Nanobody design against ribosomal protein bS20

A phenylalanine, the only one in the target, sits near the end of a helix, just before a short glycine-containing loop. The target is small ribosomal subunit protein bS20 from Chloroflexota, and the binder was a nanobody of 122 residues. All structures and outcomes here came from computer prediction, not measurement, and real binding may differ.

Target sequence: MPSIRSARVSNRRMLRNRSIRRSIRTYRTNAQRAFETGSLDESRTAASLVTRVLDKAARKGVIHPNKAARLKSRIAKKLNSIVS

Starting nanobody: QVQLQESGGGLVQAGGSLRLSCAASGNITSNMVMGWYRQAPGKERELVAGINGGGRADYADSVKGRFTISRDNAKNTVYLQMNSLKPEDTAVYYCAVWRVPRDPDGPIYRYWGQGTQVTVSS

Backbone model:
Amino acid sequence: MPSIRSARVSNRRMLRNRSIRRSIRTYRTNAQRAFETGSLDESRTAASLVTRVLDKAARKGVIHPNKAARLKSRIAKKLNSIVS
Amino acid sequence: QVQLQESGGGLVQAGGSLRLSCAASGNITSNMVMGWYRQAPGKERELVAGINGGGRADYADSVKGRFTISRDNAKNTVYLQMNSLKPEDTAVYYCAVWRVPRDPDGPIYRYWGQGTQVTVSS
Repeated sequence: MPSIRSARVSNRRMLRNRSIRRSIRTYRTNAQRAFETGSLDESRTAASLVTRVLDKAARKGVIHPNKAARLKSRIAKKLNSIVS
Repeated sequence: QVQLQESGGGLVQAGGSLRLSCAASGNITSNMVMGWYRQAPGKERELVAGINGGGRADYADSVKGRFTISRDNAKNTVYLQMNSLKPEDTAVYYCAVWRVPRDPDGPIYRYWGQGTQVTVSS
């Protein structure tokens, strides 16, 4: 059976990962709202913040790098559909 | 499903004014943004101004203080008042409408008018 130390590490990782996943959802929702304003500056800023949090989440192993790449591609495509 | 028709373009001397109109037909909802883009010869199309259903407007830096966007939701019409026009403002102006789905996984849908020519002579 796993050690008490192993169980504590697993629990802390789970809580951190949940927090980071919640943060991803928040940034993606904020970007969607920014795209609704018709403001290019707000849209670029929001898309940049999503990209940053996705890169962080992939580095920490919270999401698979392929999922991060897919979501980054989607947000970039949305931004491009507004700028041109 | 959405059709857009621009009007009000033309030839004007520098310092002059024009008012563009864009009438939308079809299913325009309050979560749609209406706006104006422009494309000068040999240049990429750029967003000039946008206005959401609640009336919040935003502008490209190059036109702030000179252009005003407004929206009449009852007529499904968006206007662009262009004052203090410069030769650099010469372009085809396109009306656009875009819808941003509530689902953050959903794409942005954008609809275009045919364009109206604005020519500003010095």

Numbering runs sequentially along each chain, with no antibody scheme. In the starting model, the binder's CDR3 loop lay across two target helices, one bearing Arg28, Gln32, Phe35 and Glu36, the other Arg74, Lys78, Ser81 and Ile82. The binder's CDR2 and framework met the target loop at Gly38 and Ser39 and the chain end at Ser84. In each step, a script mutated the best design so far, and the variant was compared with that design.

Step 1. The D58G/D105E variant's predicted engagement with the target remained steady. In CDR2, Asp58 had hydrogen-bonded to target Ser39, whereas glycine only grazed the loop. In CDR3, Asp105 had formed salt bridges with target Arg28 and Arg74, and the longer glutamate kept the one to Arg74. Neither aspartate appeared essential, but the starting design was retained.

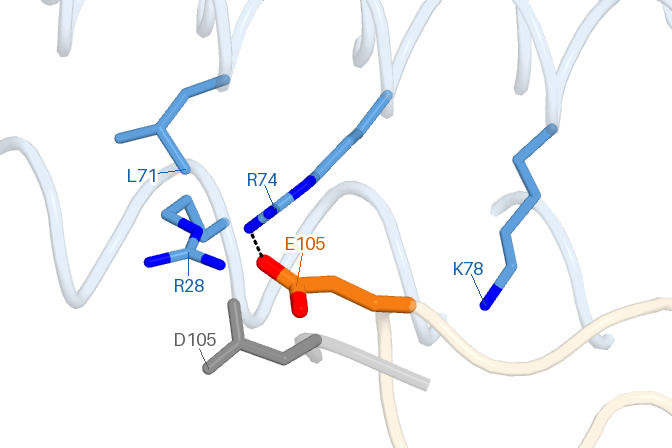
D105E near target Arg28, Leu71, Arg74 and Lys78, with the old side chain in gray, the new one in orange and target residues in blue. Throughout, dashed lines are the polar contacts of just the one model drawn; a bond that most other predictions lack is treated as absent in the text.

Step 2. According to the structural model, V33K with W98K decreased binding. Val33 in CDR1 had rested against target Glu36, while Trp98 in CDR3 had touched target Gly38 and hydrogen-bonded to the Phe35 backbone. The variant could not be placed reliably and was dropped. Lysine might seem a good partner for Glu36, but charges are costly to bury, which may have mattered here.

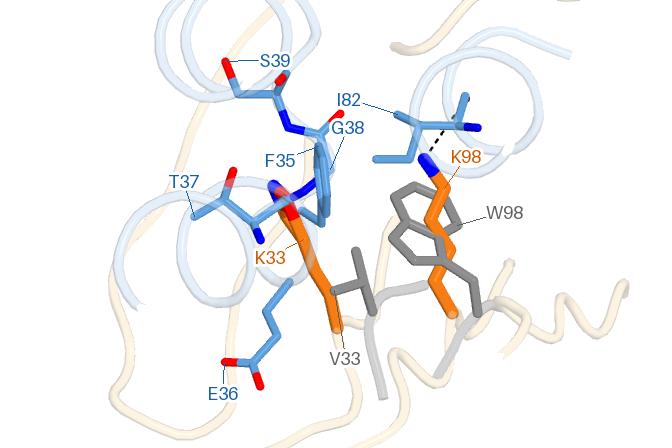
V33K and W98K beside target Phe35 to Ser39 and Ile82.

Step 3. The G106Y variant's modelled grip was looser than before. The backbone of Gly106 had hydrogen-bonded to target Lys78, and with tyrosine no dependable arrangement emerged. Glycine permits backbone angles that other residues resist, so it may have been needed to shape this CDR3 turn. It stayed.

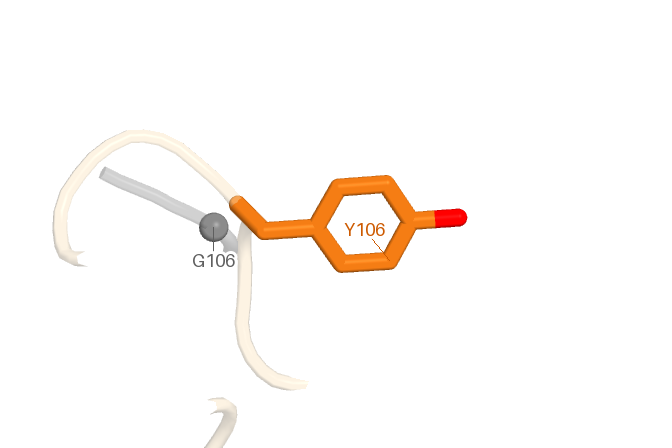
G106Y, laid onto the earlier design's pose, with no target residue close enough to be drawn.

Step 4. Upon W98L and V100L, the complex was predicted to form less readily. Val100 had nestled against target Gln32, Phe35 and Glu36, close to Trp98. Leucine preserved the nonpolar character of both positions, yet the model found no convincing placement. Shape probably counted as well as hydrophobicity, though the discarded pair could not show which position was responsible.

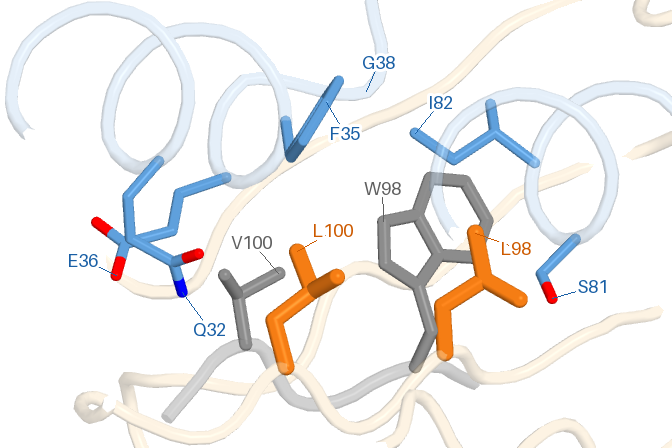
W98L and V100L among target Gln32, Phe35, Glu36, Gly38 and Ile82.

Step 5. The R110S variant's expected engagement faded. Arg110, late in CDR3, had lain against target Ser81 and hydrogen-bonded to its backbone. Serine left the binding geometry uncertain and was rejected. Carbonyls at the end of a helix welcome a positive hydrogen-bond donor, and serine, short and neutral, was probably a poor substitute.

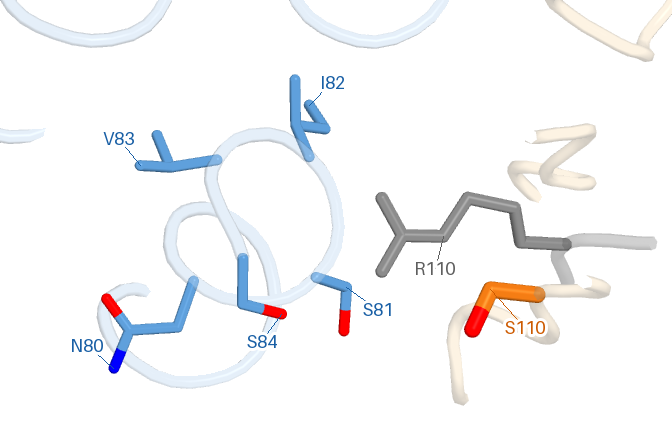
R110S beside target Asn80 to Ser84.

Step 6. In the structural model, P101F with P104A reduced binding. In CDR3, the backbone of Pro101 had hydrogen-bonded to target Gln32, and that of Pro104 to target Arg28 and Lys78. No trustworthy complex was obtained, so both prolines stayed. Proline stiffens a loop, and removing both may have left these backbone groups less well positioned.

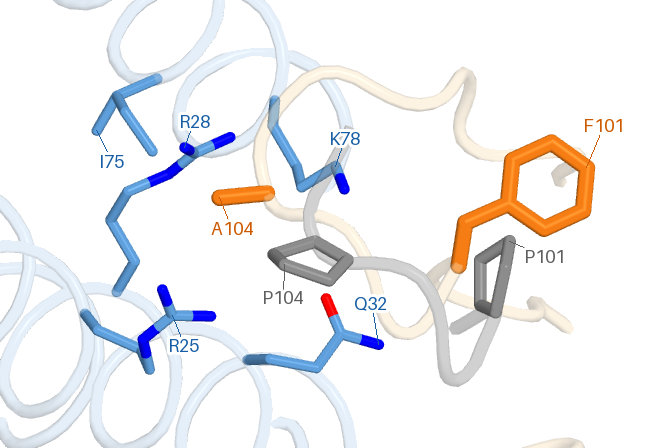
P101F and P104A near target Arg28, Gln32 and Lys78.

Step 7. The P107N/I108W variant's computed grip was looser. In CDR3, Pro107 had only brushed target Lys78, but Ile108 had fitted among target Phe35, Lys78 and Ile82. The variant had no well-defined placement and was set aside. Tryptophan may have been too bulky for that nonpolar patch, or the loop may have missed its proline.

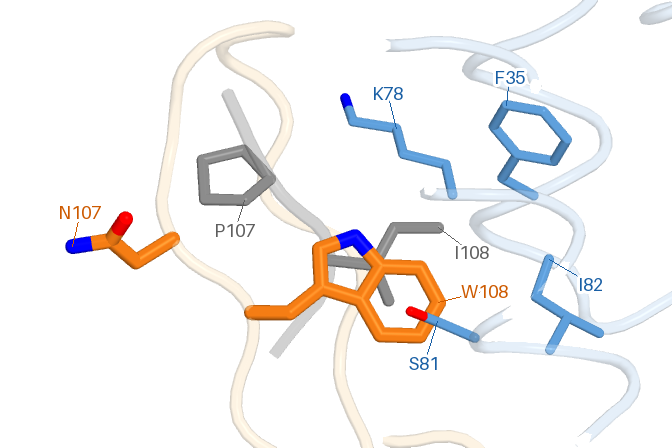
P107N and I108W facing target Phe35, Lys78, Ser81 and Ile82.

Step 8. Upon D105Y, the modelled complex formed about as readily. Tyrosine gave up the salt bridges of Asp105 and instead lay against target Arg28, Leu71, Arg74 and Ile75. Hydrogen bonds from binder Trp98, Asp103 and Pro104 also disappeared. New packing perhaps offset the polar losses, and the starting design remained the best so far.

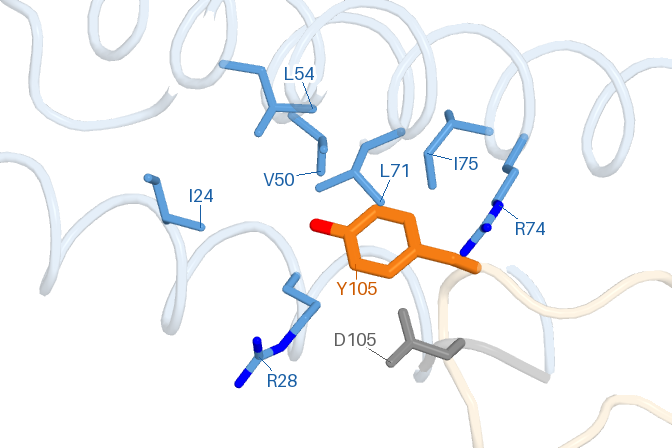
D105Y among target Arg28, Leu71, Arg74 and Ile75.

Step 9. The M34W variant's predicted engagement intensified. Neither methionine nor tryptophan at this CDR1 position made a lasting contact with the target, although binder Pro104 now also touched target Gln32. The contacts did not readily explain the gain. This position usually points into the nanobody core, so the larger ring may have adjusted the loops from beneath. M34W was carried forward.

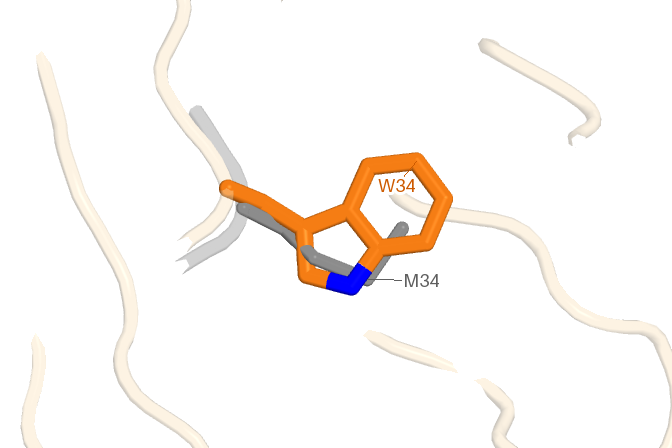
M34W, with no target residue close enough to be drawn.

Step 10. According to the model, D58N with P104L increased binding. Asn58 traded the hydrogen bond to target Ser39 for one to the Thr37 backbone and lay along Gly38 and Ser39. An amide can donate to a carbonyl, as a charged aspartate cannot. Leu104 kept proline's packing against target Arg28 and Gln32, and its backbone bonded to Arg28 as well as Lys78. Both mutations were kept, with the credit undivided.

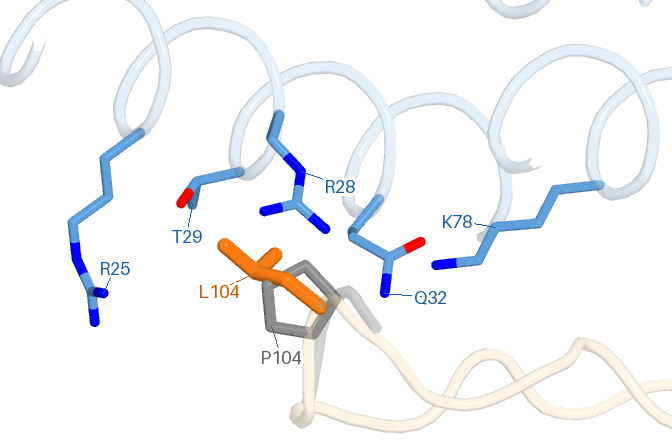
P104L beside target Arg28, Gln32 and Lys78.

Step 11. The R110K variant's predicted grip was tighter than before. Arg110 had by then been hydrogen-bonding to the backbone of target Ser81, Ile82 and Ser84, whereas lysine reached only Ser81. Contacts alone therefore did not explain the improvement. Taken with step 5, it suggested that a long, positive side chain suited the helix end, with the slimmer lysine fitting more easily. Lys110 joined the best design so far.

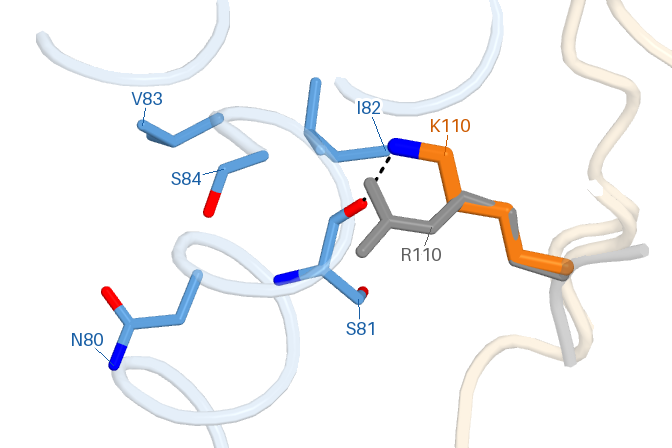
R110K beside target Asn80 to Ser84.

Step 12. Upon V100I and D105S, the complex was expected to form far less readily. Ile100 touched the same target residues as valine, namely Gln32, Phe35 and Glu36. Ser105 lost the salt bridges to target Arg28 and Arg74, and binder Asp103 lost its backbone bond to Gln32. Since step 8 had tolerated losing those salt bridges, crowding at position 100 was a plausible but unproven cause. Neither mutation was kept.

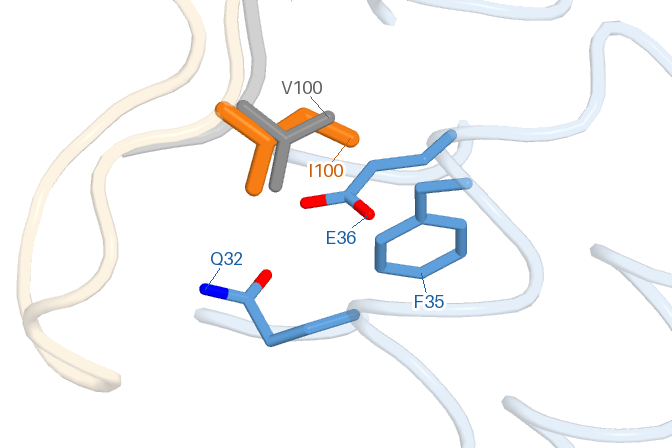
V100I against target Gln32, Phe35 and Glu36.

Step 13. The W98L/I108Q variant's modelled engagement faded. Leu98 touched target Ser81 but lost tryptophan's contacts with Phe35, Gly38 and Ile82. Gln108 kept target Lys78 but let go of Phe35 and Ile82. A smaller side chain and a more polar one had together withdrawn from the site's hydrophobic patch, which probably explained the decline. The pair was discarded.

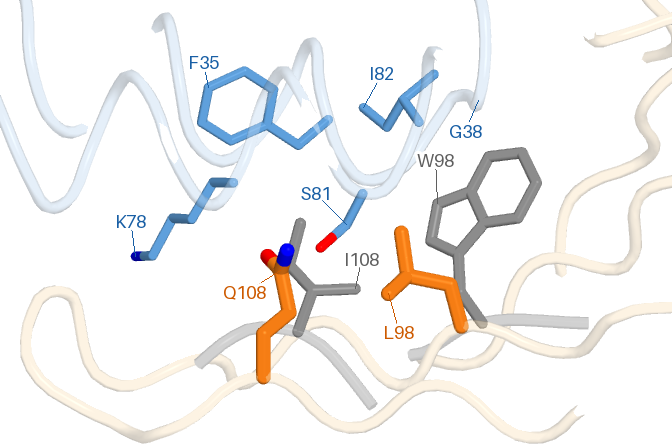
W98L and I108Q near target Phe35, Gly38, Lys78, Ser81 and Ile82.

Step 14. The structural model indicated that V33D with N58Y greatly decreased binding. Val33 had touched target Glu36, and Asn58 had followed the target loop from Thr37 to Ser39. The variant yielded no credible complex and was dropped. Aspartate could have repelled Glu36, and tyrosine could have crowded the loop.

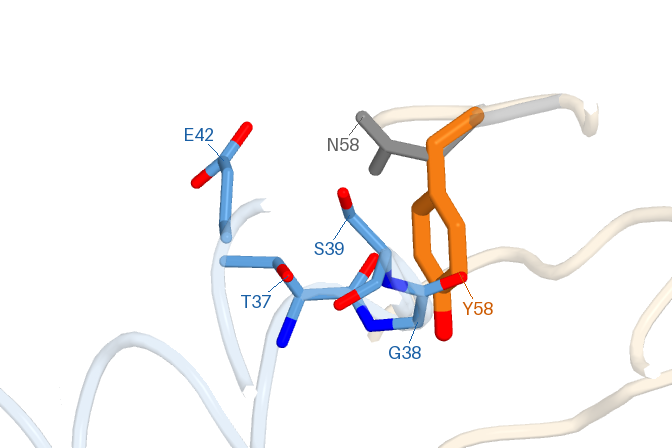
N58Y, laid onto the earlier design's pose, near target Thr37, Gly38, Ser39 and Glu42.

Step 15. The D105V variant's computed grip was no tighter or looser than before. Valine abandoned the salt bridges to target Arg28 and Arg74 and made no stable contact of its own. Nearby, binder Leu104 gained packing against target Phe35 and Lys78, while Ile108 lost Phe35. The loop seemed able to compensate, another sign that this charge was dispensable. Asp105 stayed.

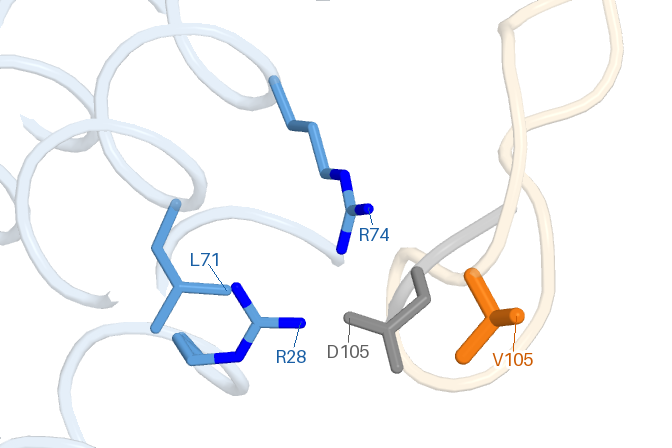
D105V near target Arg28, Leu71 and Arg74.

Step 16. Upon G50A and Y109V, the predicted complex formed more readily. In CDR2, Gly50 had scarcely reached target Gly38, whereas alanine's methyl group settled against it. Position 109 in CDR3 made no persistent target contact before or after. Binder Asn52 gained a hydrogen bond to the target's Glu36 backbone and Arg56 met Thr37, while Asp105 lost its salt bridge to Arg74. A closer CDR2 fit may have helped, though neither mutation was tested alone. Both were carried forward.

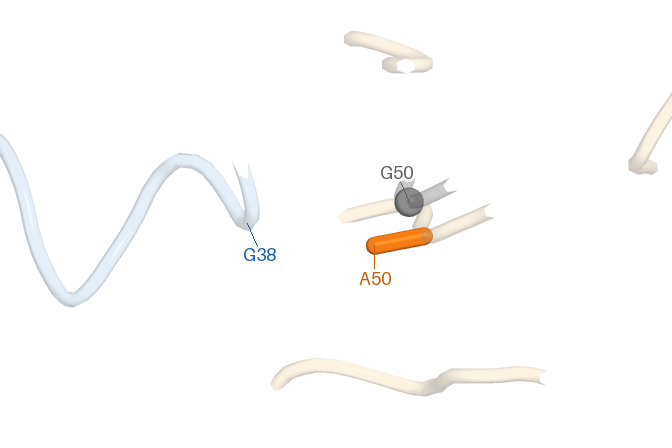
G50A next to target Gly38.

Step 17. The N58H/I108W variant's expected engagement fell sharply. His58 preserved the hydrogen bond to the target's Thr37 backbone, while Trp108 touched target Lys78 and Ser81 but lost Ile82. Elsewhere, binder Val33, Tyr37 and Leu47 lost their packing against target Glu36, Ile82 and Leu40, respectively, and binder Asp61 approached the like-charged target Asp41. The larger rings may have wedged the surfaces apart. Both were rejected.

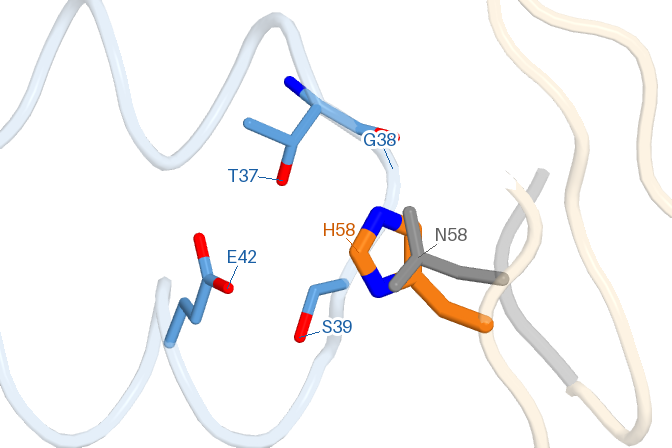
N58H beside target Thr37, Gly38, Ser39 and Glu42.

Step 18. According to the model, A50S with R102L decreased binding substantially. Ser50 exchanged alanine's contact with target Gly38 for a hydrogen bond to the Thr37 backbone. CDR3 position 102 only skimmed target Gln32, as either arginine or leucine. The binder shifted, with Tyr37 leaving target Ile82 for Gly38 and Val33 leaving Glu36. The new hydrogen bond may have favored a poorer overall fit, though R102L could also have contributed. The pair was not kept.

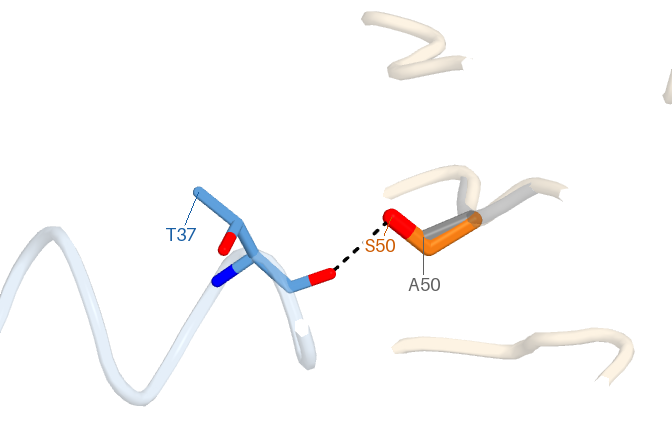
A50S near target Thr37, with the old binder laid onto the new pose.

The best design overall came from step 16 and carried M34W, G50A, D58N, P104L, Y109V and R110K. Its predicted binding was far better than that of the starting design, and its interface was modelled with confidence.

Final nanobody: QVQLQESGGGLVQAGGSLRLSCAASGNITSNMVWGWYRQAPGKERELVAAINGGGRANYADSVKGRFTISRDNAKNTVYLQMNSLKPEDTAVYYCAVWRVPRDLDGPIVKYWGQGTQVTVSS

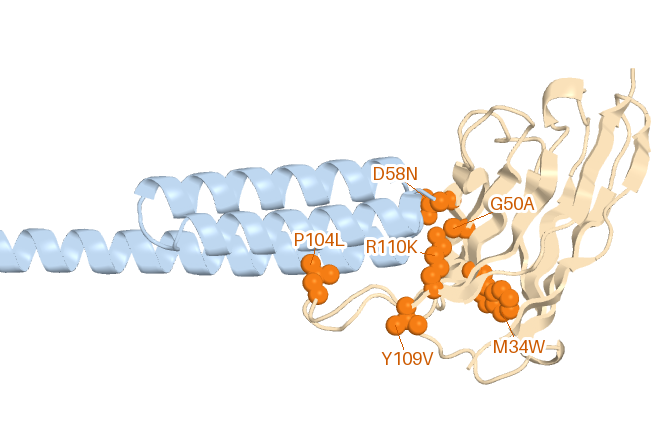
The whole final complex, with the target in pale blue, the binder in pale orange and side chains that differ from the start as orange spheres.

For this target, the predictions favored closely fitting nonpolar side chains around its Phe35 and Ile82, supplied by binder Val100, Leu104, Trp98, Ile108 and Tyr37, with Val33 against target Glu36. They favored hydrogen bonds to exposed target backbone, from Asn52 and Asn58 at Glu36 and Thr37 and from a long, positive Lys110 at Ser81. A small alanine at position 50 suited target Gly38, and tryptophan at 34 helped without a steady contact. The CDR3 backbone at positions 103, 104 and 106 held target Arg28, Gln32 and Lys78, while the side chain at 105 tolerated varied chemistry.

The predictions disfavored tyrosine at binder position 106 and serine at 110. With less certainty, because these mutations came in pairs, they also disfavored charge at 33, serine at 50, aromatic rings at 58, and replacement of Trp98, Val100 or Ile108.